Single edits to a nanobody against an Absicoccus phage protein

The surface covered by the nanobody was formed mainly by two helical stretches of the target, a phage protein from Absicoccus, and by a neighboring strand. All structures and outcomes were computed rather than measured, with the effect of each edit inferred from the predicted complex.

Target sequence: MNTMQLEINGKEYTFKASIAFMRDLNKKVKEKANDRDVDVGMIYSLAGVIDRDIEALIDVLYAMNINFTPRIKKETLESYIEDCEDIDGLFDEVTDFLSKANVSKAKMKQLMDAIKKNQKGTK

Starting nanobody: QVQLVESGGGLVQAGGSLRLSCVVSGSSLLSLTQGWYRQAPGKQRELVAAIKIGGSTVYVDSVKGRFTISKDNAKKTVYLQMNSLKPEDTADYFCNLLIFLDGLHDVWGQGTQVTVSS

The two are predicted to dock like this:
């Protein structure tokens, strides 16, 4: 799938895991490896979505709407998420979308495998 | 380079408490998981407790209700509060971060020994 849509306050918004989305997330967080900067912002936002982090969900959706009209206001997105009847369903939809998108699918698989491995203990 | 320094281990009587600390240097606490593992003589290293990136926690069954994992991002420190200690908790305790740089990497501390006597 190339895009996903959400209806928020009667308006339809379009989302895409685009190159712009990747760059927006990566501009905020960098680490060093072997004396070079490594862009890690997208990978940690994806991991946050997998682990049901609300702030990560907001950041990912906001970045995925970049360059689309209408452009969602961050406060509107935050309010939508606060009031969402099925927040787990929204996380699942975004996770599934990111798992199929070219810029994110390989990283999503890697992260899901890693996070699932660390769920030892009861059940 | 990311380095982990554990402290707080020692000898304690059964029923006692210890608080382990793991100070992270060379990076922020940004990680996929932060956790404590332990290894008793003749056994494999096992997960004791972890904090995942979204804030959720995991504990091995034998420590639930007795141990609490927490963190302080400002101090770049991960804690393990161990209450109601039992001789079975005797082990080397290791701090671990799972981080992403050029791939997934486990970073380990040197360990701190906890010995619980009866």
């Amino acid at each position: 799938m190339n895009t996903m849509q959400l209806e928020i306050n009667g308006k339809e918004y379009t989302f895409k895991a685009s190159i712009a989305f990747m760059r927006d997330l990566n501009k905020k967080v960098k680490e060093k490896a072997n004396d070079r900067d490594v862009d890690v912002g997208m990978i940690y936002s994806l991991a946050g979505v997998i682990d049901r982090d609300i702030e990560a969900l907001i950041d990912v959706l906001y970045a995925m709407n970049i360059n689309f009209t209408p452009r969602i206001k961050k406060e509107t997105l935050e309010s939508y998420i606060e009031d969402c009847e099925d927040i787990d369903g929204l996380f699942d939809e975004v996770t599934d979308f990111l798992s199929k998108a070219n810029v994110s699918k390989a990283k999503m698989k890697q992260l899901m495998d890693a996070i699932k491995k660390n769920q030892k203990g009861t059940k | 380079q990311v380095q982990l320094v554990e402290s707080g281990g020692g000898l304690v009587q059964a029923g006692g408490s210890l608080r382990l600390s793991c100070v992270v240097s060379g990076s922020s606490l940004l990680s996929l998981t932060q956790g404590w593992y332990r290894q008793a003589p003749g056994k494999q290293r096992e997960l004791v407790a972890a904090i995942k990136i979204g804030g959720s926690t995991v504990y091995v069954d034998s420590v639930k209700g007795r141990f609490t994992i927490s963190k302080d991002n400002a101090k770049k420190t991960v804690y393990l509060q161990m209450n109601s200690l039992k001789p079975e908790d005797t082990a080397d305790y290791f701090c671990n971060l799972l981080i992403f740089l050029d791939g997934l990497h486990d970073v380990w501390g040197q360990g701190t020994q906890v010995t619980v006597s009866s």

Residues are numbered sequentially along each chain, not by an antibody scheme. On the target, one helical stretch presented Ile43, Tyr44, Ala47 and Asp51, the other ran from Lys107 to Gln119, and the strand supplied Glu31. All three of the nanobody's binding loops (CDR1, CDR2 and CDR3) touched this surface. Each round made one edit to the working design, the best sequence up to that point.

Round 1 tested F100Y in CDR3, where Phe100 lay against the target's Ile43 and Tyr44 and made a backbone hydrogen bond to Tyr44. The variant's predicted engagement with the target intensified. Tyr100 kept these contacts and added a hydrogen bond to the target's Lys107, although the binder's Leu104 lost its packing against Ala114. The hydroxyl probably supplied a polar partner for the lysine while the ring stayed in place. F100Y was carried forward.

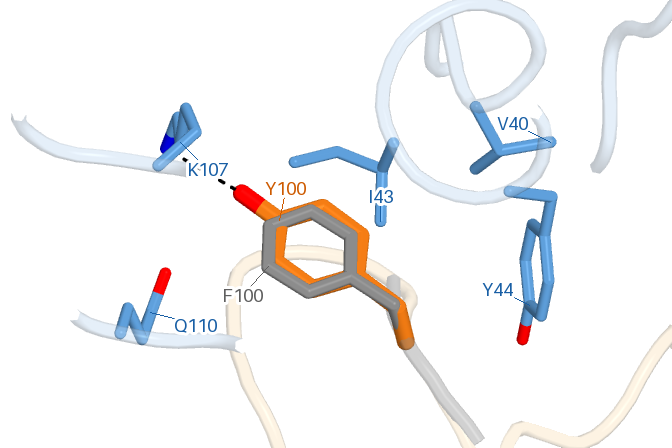
F100Y beside target Ile43, Tyr44 and Lys107, with the old side chain in gray, the new one in orange and target residues in blue. Dashes in these pictures mark polar contacts in a single prediction; some don't hold up in repeat predictions, and the text doesn't count them.

Round 2 introduced L30I in CDR1. Leu30 rested on the target's Tyr44 and hydrogen-bonded to it through the backbone. With L30I in place, predicted binding was weaker than for the working design. Ile30 retained both interactions, so the contacts did not explain the decline, though branching next to the backbone may have suited the loop less well. Leucine was kept.

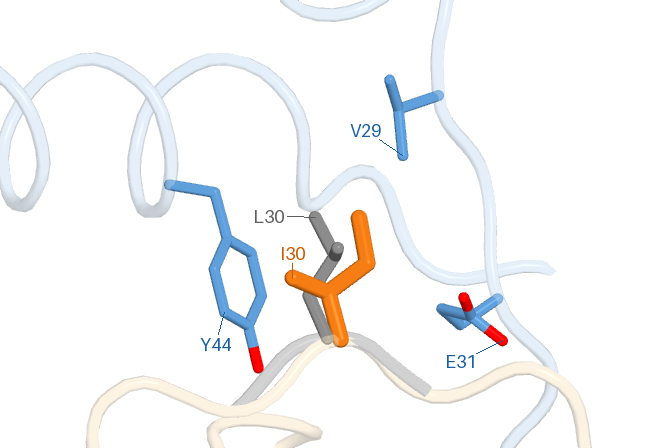
L30I with target Val29, Glu31 and Tyr44.

Round 3 made T33Q, replacing a CDR1 threonine that hydrogen-bonded to the target's Asn118. Against the target, this form was predicted to perform worse than the working design. Gln33 only grazed Asn118, and the binder's Gly55 lost a backbone hydrogen bond to the target's Asp51. The longer, more flexible side chain probably fitted this close approach less well, and the edit was dropped.

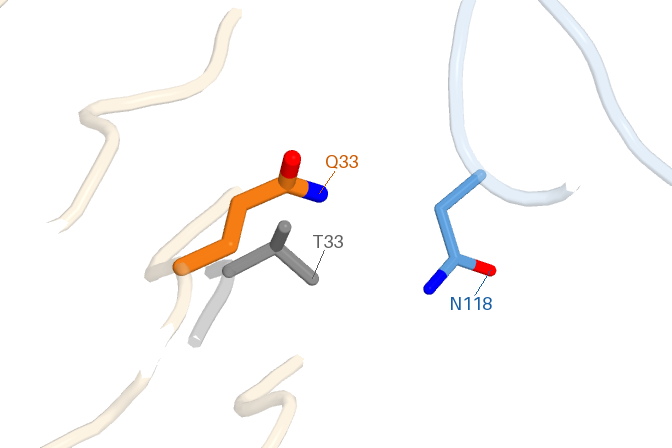
T33Q with target Asn118.

Round 4 tested K52G in CDR2, where Lys52 packed against the target's Asp51 and Ile115. The model gave reason to expect stronger binding. Gly52 made little contact with Asp51, but contacts appeared elsewhere: the binder's Leu29 formed a backbone hydrogen bond to Glu31, and its framework residues Tyr37 and Leu47 met the target's Lys123 and Gly121, respectively. Removing the long side chain may have let the nanobody settle more closely. The working design became F100Y/K52G.

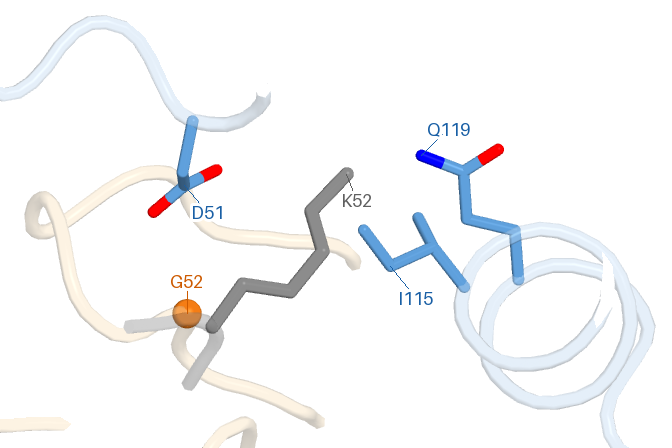
K52G with target Asp51, Ile115 and Gln119.

Round 5 placed S28W in CDR1, at a serine that only brushed the target's Glu31. The variant's modelled engagement faded sharply. Trp28 found no stable partner. The binder's Asp106 gained a hydrogen bond to Asn118, but its Leu29, Leu32 and Thr33 lost their links to Glu31, Leu111 and Asn118, respectively. The bulky ring may have disturbed the seating of the whole loop, and serine was retained.

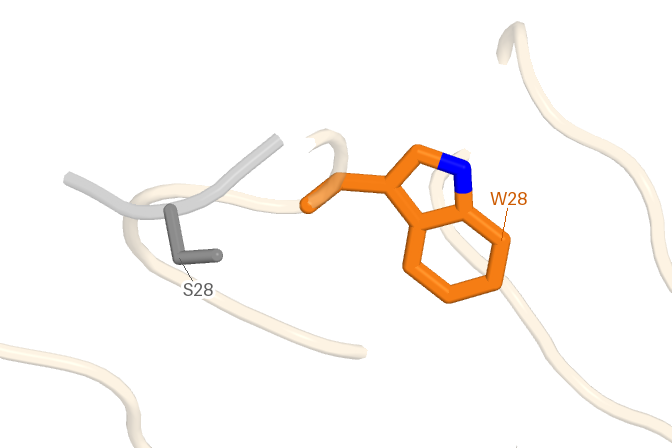
S28W, with the old binder laid onto the new pose and no target residue near enough to be drawn.

Round 6 introduced L29H at the next CDR1 position, where Leu29 made its backbone hydrogen bond to the target's Glu31. With L29H in place, computed binding was about the same as for the working design. His29 held no consistent contact with the target, which suggested that the bond at this edge contributed little. The edit was not adopted.

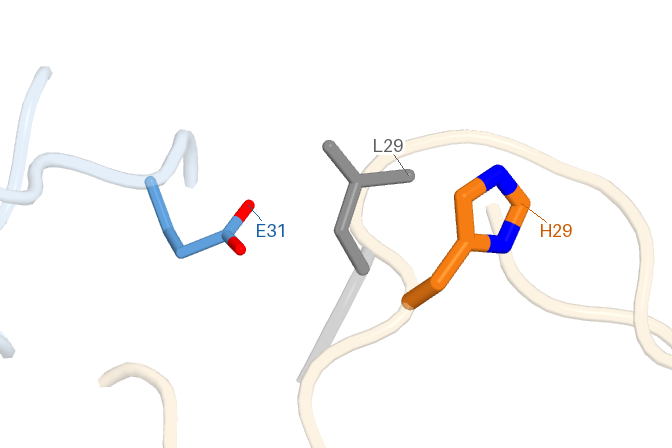
L29H with target Glu31.

Round 7 made L32F in CDR1. Leu32 bridged the target's two helical stretches by touching Tyr44 and Leu111. The L32F form was predicted to perform far worse than the working design. Phe32 touched Ile43 and Ala47 as well as the original pair, but the binder's Tyr100 lost both its packing and its backbone hydrogen bond with Tyr44. The ring probably crowded a hydrophobic site shared by CDR1 and CDR3, gaining contacts at a neighbor's expense. Leucine stayed.

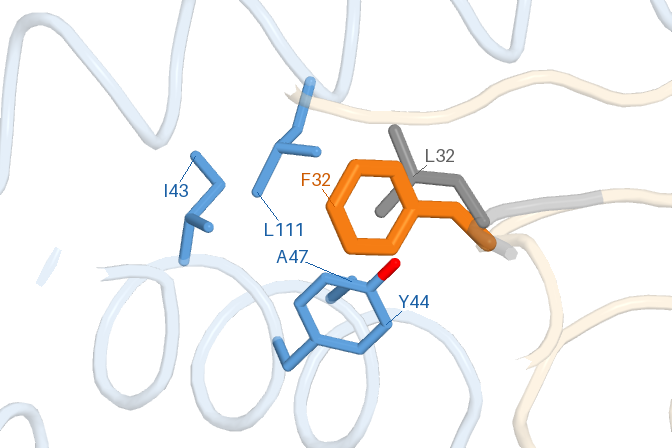
L32F among target Ile43, Tyr44, Ala47 and Leu111.

Round 8 tested L98F in CDR3, where Leu98 made only slight contact with the target's Ala114 and Lys123. Binding was expected to be neither stronger nor weaker. Phe98 packed against Ala114 and Asn118. Elsewhere, the binder's Leu47 gained a backbone hydrogen bond with Gly121, its Ile53 packed on Asp51, and its Leu104 traded Gln110 for Ala114, while the Leu29 bond to Glu31 disappeared. The site seemed to accept a larger hydrophobic group without net benefit, and the working design was unchanged.

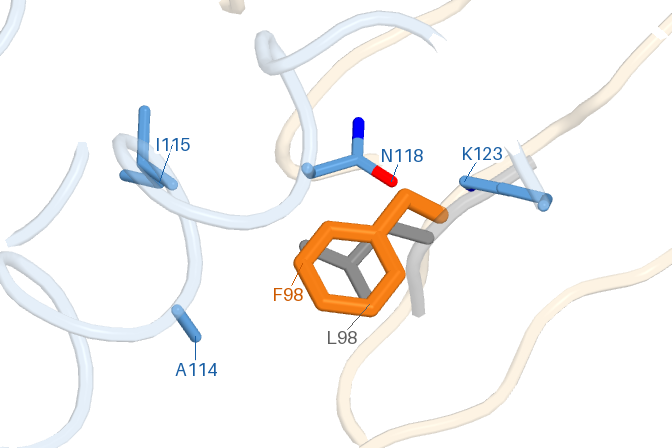
L98F with target Ala114, Ile115, Asn118 and Lys123.

Round 9 introduced L29F, again replacing the CDR1 leucine whose backbone bonded to the target's Glu31. The variant's predicted engagement remained steady. Phe29 had no lasting target contact, and the binder's Asn96 and Asp106 lost their interactions with Lys123. As with histidine, the side chain at this position appeared to matter little, and the Lys123 contacts seemed dispensable in this setting. The edit was set aside.

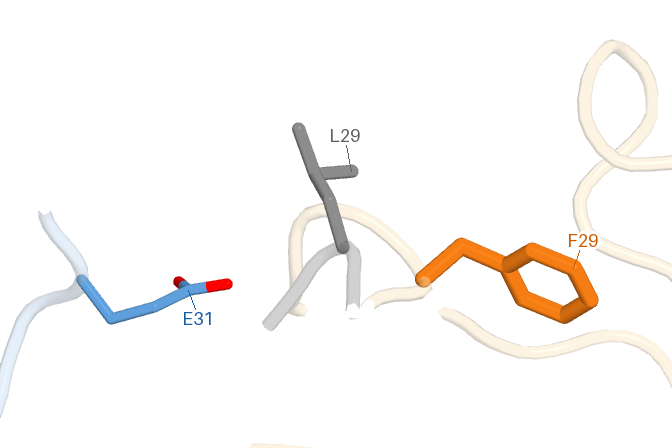
L29F with target Glu31.

Round 10 made G52D in CDR2, where the glycine lay in marginal contact with the target's Asp51. With G52D in place, predicted binding was much weaker than for the working design. The model could not position the nanobody reliably, so no new contacts could be assigned. A plausible cause was that the edit refilled a tight space and put a negative charge beside the negatively charged Asp51. Glycine was kept.

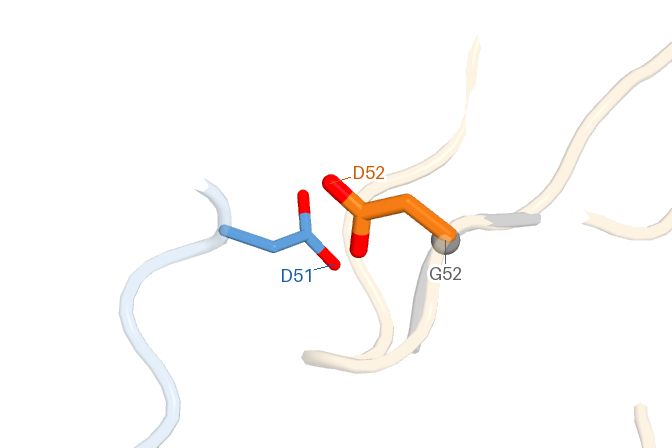
G52D near target Asp51, with the variant laid onto the earlier design's pose.

Round 11 tested L104Q in CDR3, where Leu104 leaned on the target's Gln110. This form performed far worse than the working design in the prediction. Gln104 merely skimmed Gln110 and Ala114. The binder's Leu101 gained contact with the target's Ala33, while its Leu29 lost the bond to Glu31. A polar amide was probably a poor substitute for leucine's nonpolar surface against this helix, and the edit was discarded.

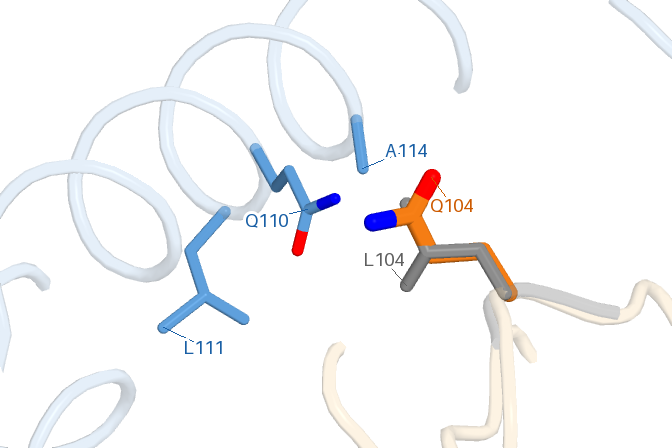
L104Q with target Gln110, Leu111 and Ala114.

Round 12 introduced L32Y at the CDR1 leucine lying between the target's Tyr44 and Leu111. There was reason to expect much weaker binding. No dependable arrangement of the complex emerged. Taken with L32F, the result suggested that an aromatic ring was too bulky here, and tyrosine would also have brought a hydroxyl into largely nonpolar surroundings. Leu32 was again retained.

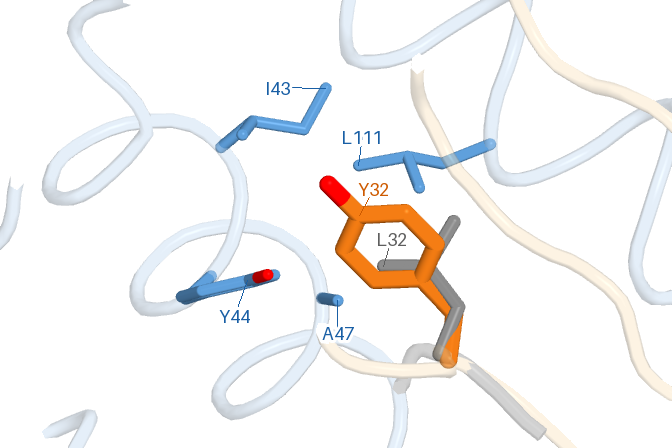
L32Y with target Ile43, Tyr44, Ala47 and Leu111.

Round 13 made T33E, replacing the CDR1 threonine hydrogen-bonded to the target's Asn118. The variant's computed engagement faded. Glu33 still hydrogen-bonded to Asn118 and also packed against it, but the binder's Leu47 lost contact with Gly121. Since glutamine and glutamate both fell short, the hydrogen bond alone was apparently not enough, and threonine's compact shape probably mattered. The edit was not kept.

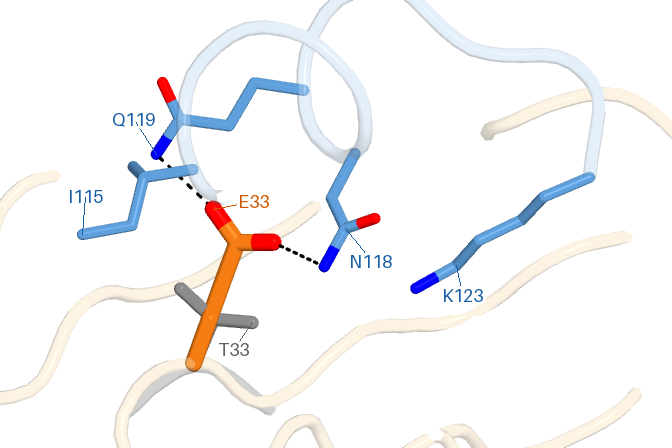
T33E with target Ile115, Asn118, Gln119 and Lys123.

Round 14 tested L98T at the CDR3 leucine that lightly touched the target's Ala114 and Lys123. With L98T in place, modelled binding was far weaker than for the working design. Thr98 scarcely reached Asn118, and the binder's Tyr37, Asn96 and Asp106 all lost contacts with Lys123. Because phenylalanine had been tolerated, the position probably needed hydrophobic bulk, perhaps to support the surrounding binder surface. Leucine remained.

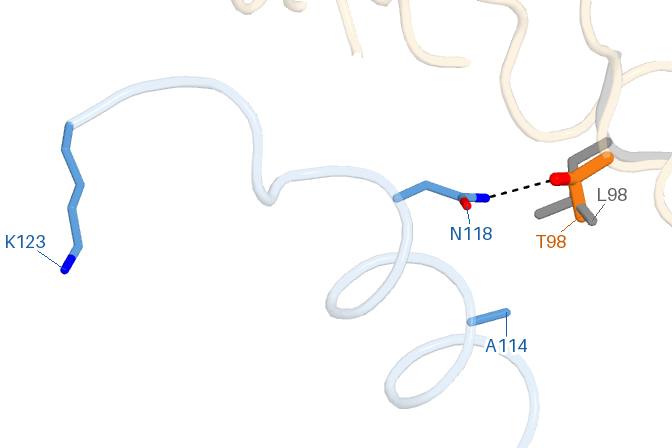
L98T with target Ala114, Asn118 and Lys123.

Round 15 introduced L30V in CDR1, where Leu30 both packed on the target's Tyr44 and made a backbone hydrogen bond to it. The L30V form was predicted to perform worse than the working design. Val30 preserved both interactions, and the binder's Ser56 gained a backbone hydrogen bond to Asp51, so the contacts again offered no explanation. Valine and isoleucine both branch at the beta carbon, which may have been the shared drawback. The edit was dropped.

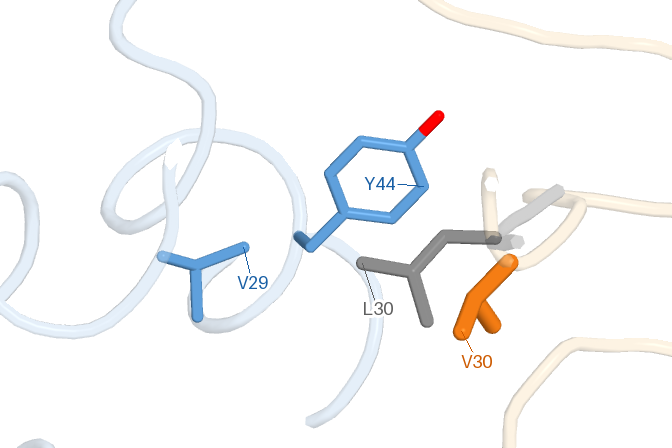
L30V with target Val29 and Tyr44.

Round 16 made D106W in CDR3, where Asp106 packed against the target's Lys123 and formed a salt bridge with it. Binding was expected to be much weaker. Trp106 lay against Ala114 and Asn118 instead. The binder's Tyr37 moved from Lys123 to Asn118 and Gly121, and its Ser56 gained a backbone bond to Asp51, but Leu32 lost Leu111 and Thr33 lost its bond to Asn118. Losing the salt bridge had been tolerated in round 9, so disruption by the large ring was the likelier cause. Aspartate was kept.

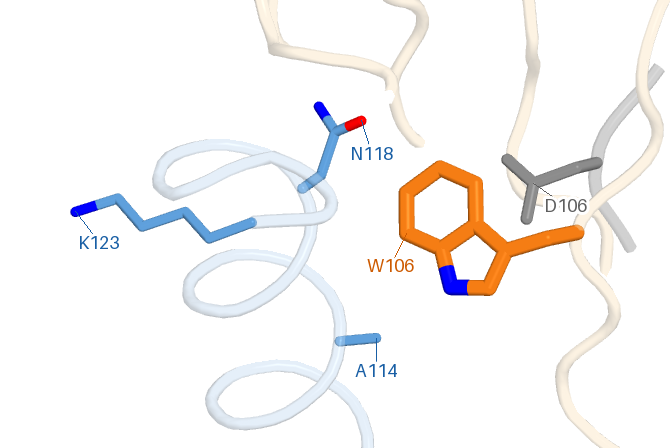
D106W with target Ala114, Asn118 and Lys123.

The best design overall was F100Y/K52G. Its predicted binding was far better than that of the starting nanobody, and its interface was modelled with moderate confidence.

Final nanobody: QVQLVESGGGLVQAGGSLRLSCVVSGSSLLSLTQGWYRQAPGKQRELVAAIGIGGSTVYVDSVKGRFTISKDNAKKTVYLQMNSLKPEDTADYFCNLLIYLDGLHDVWGQGTQVTVSS

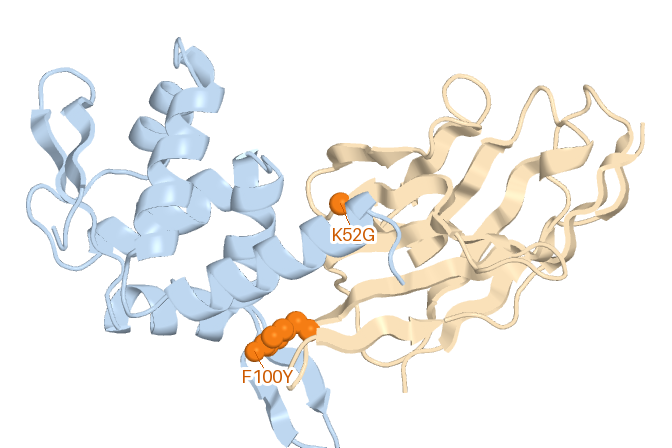
The whole final complex, with the target in pale blue, the binder in pale orange and the changed positions 52 and 100 as orange spheres.

The predictions favored a binder fitted closely around the target's Tyr44, with leucines at binder positions 30 and 32, Ile53 alongside, and a tyrosine at 100 that also reached Lys107. At the target's Asp51, they favored glycine at 52 and hydrogen bonds from binder residues 53 to 56, mostly through the backbone. Along the other helical stretch, they favored a compact threonine at 33 for Asn118, leucine at 104 against Gln110, and leucine or phenylalanine at 98. Aspartate at 106, facing Lys123, was preferred to tryptophan, while position 29 tolerated both replacements tried.

The changes to avoid, on these predictions, were aromatic rings at 32, tryptophan at 28 or 106, beta-branched residues at 30, longer polar side chains at 33, an acid at 52, and polar replacements for the leucines at 98 and 104. Extra contacts at an edited position were no guide by themselves, since the modelled gains came from one added hydroxyl and one removed side chain.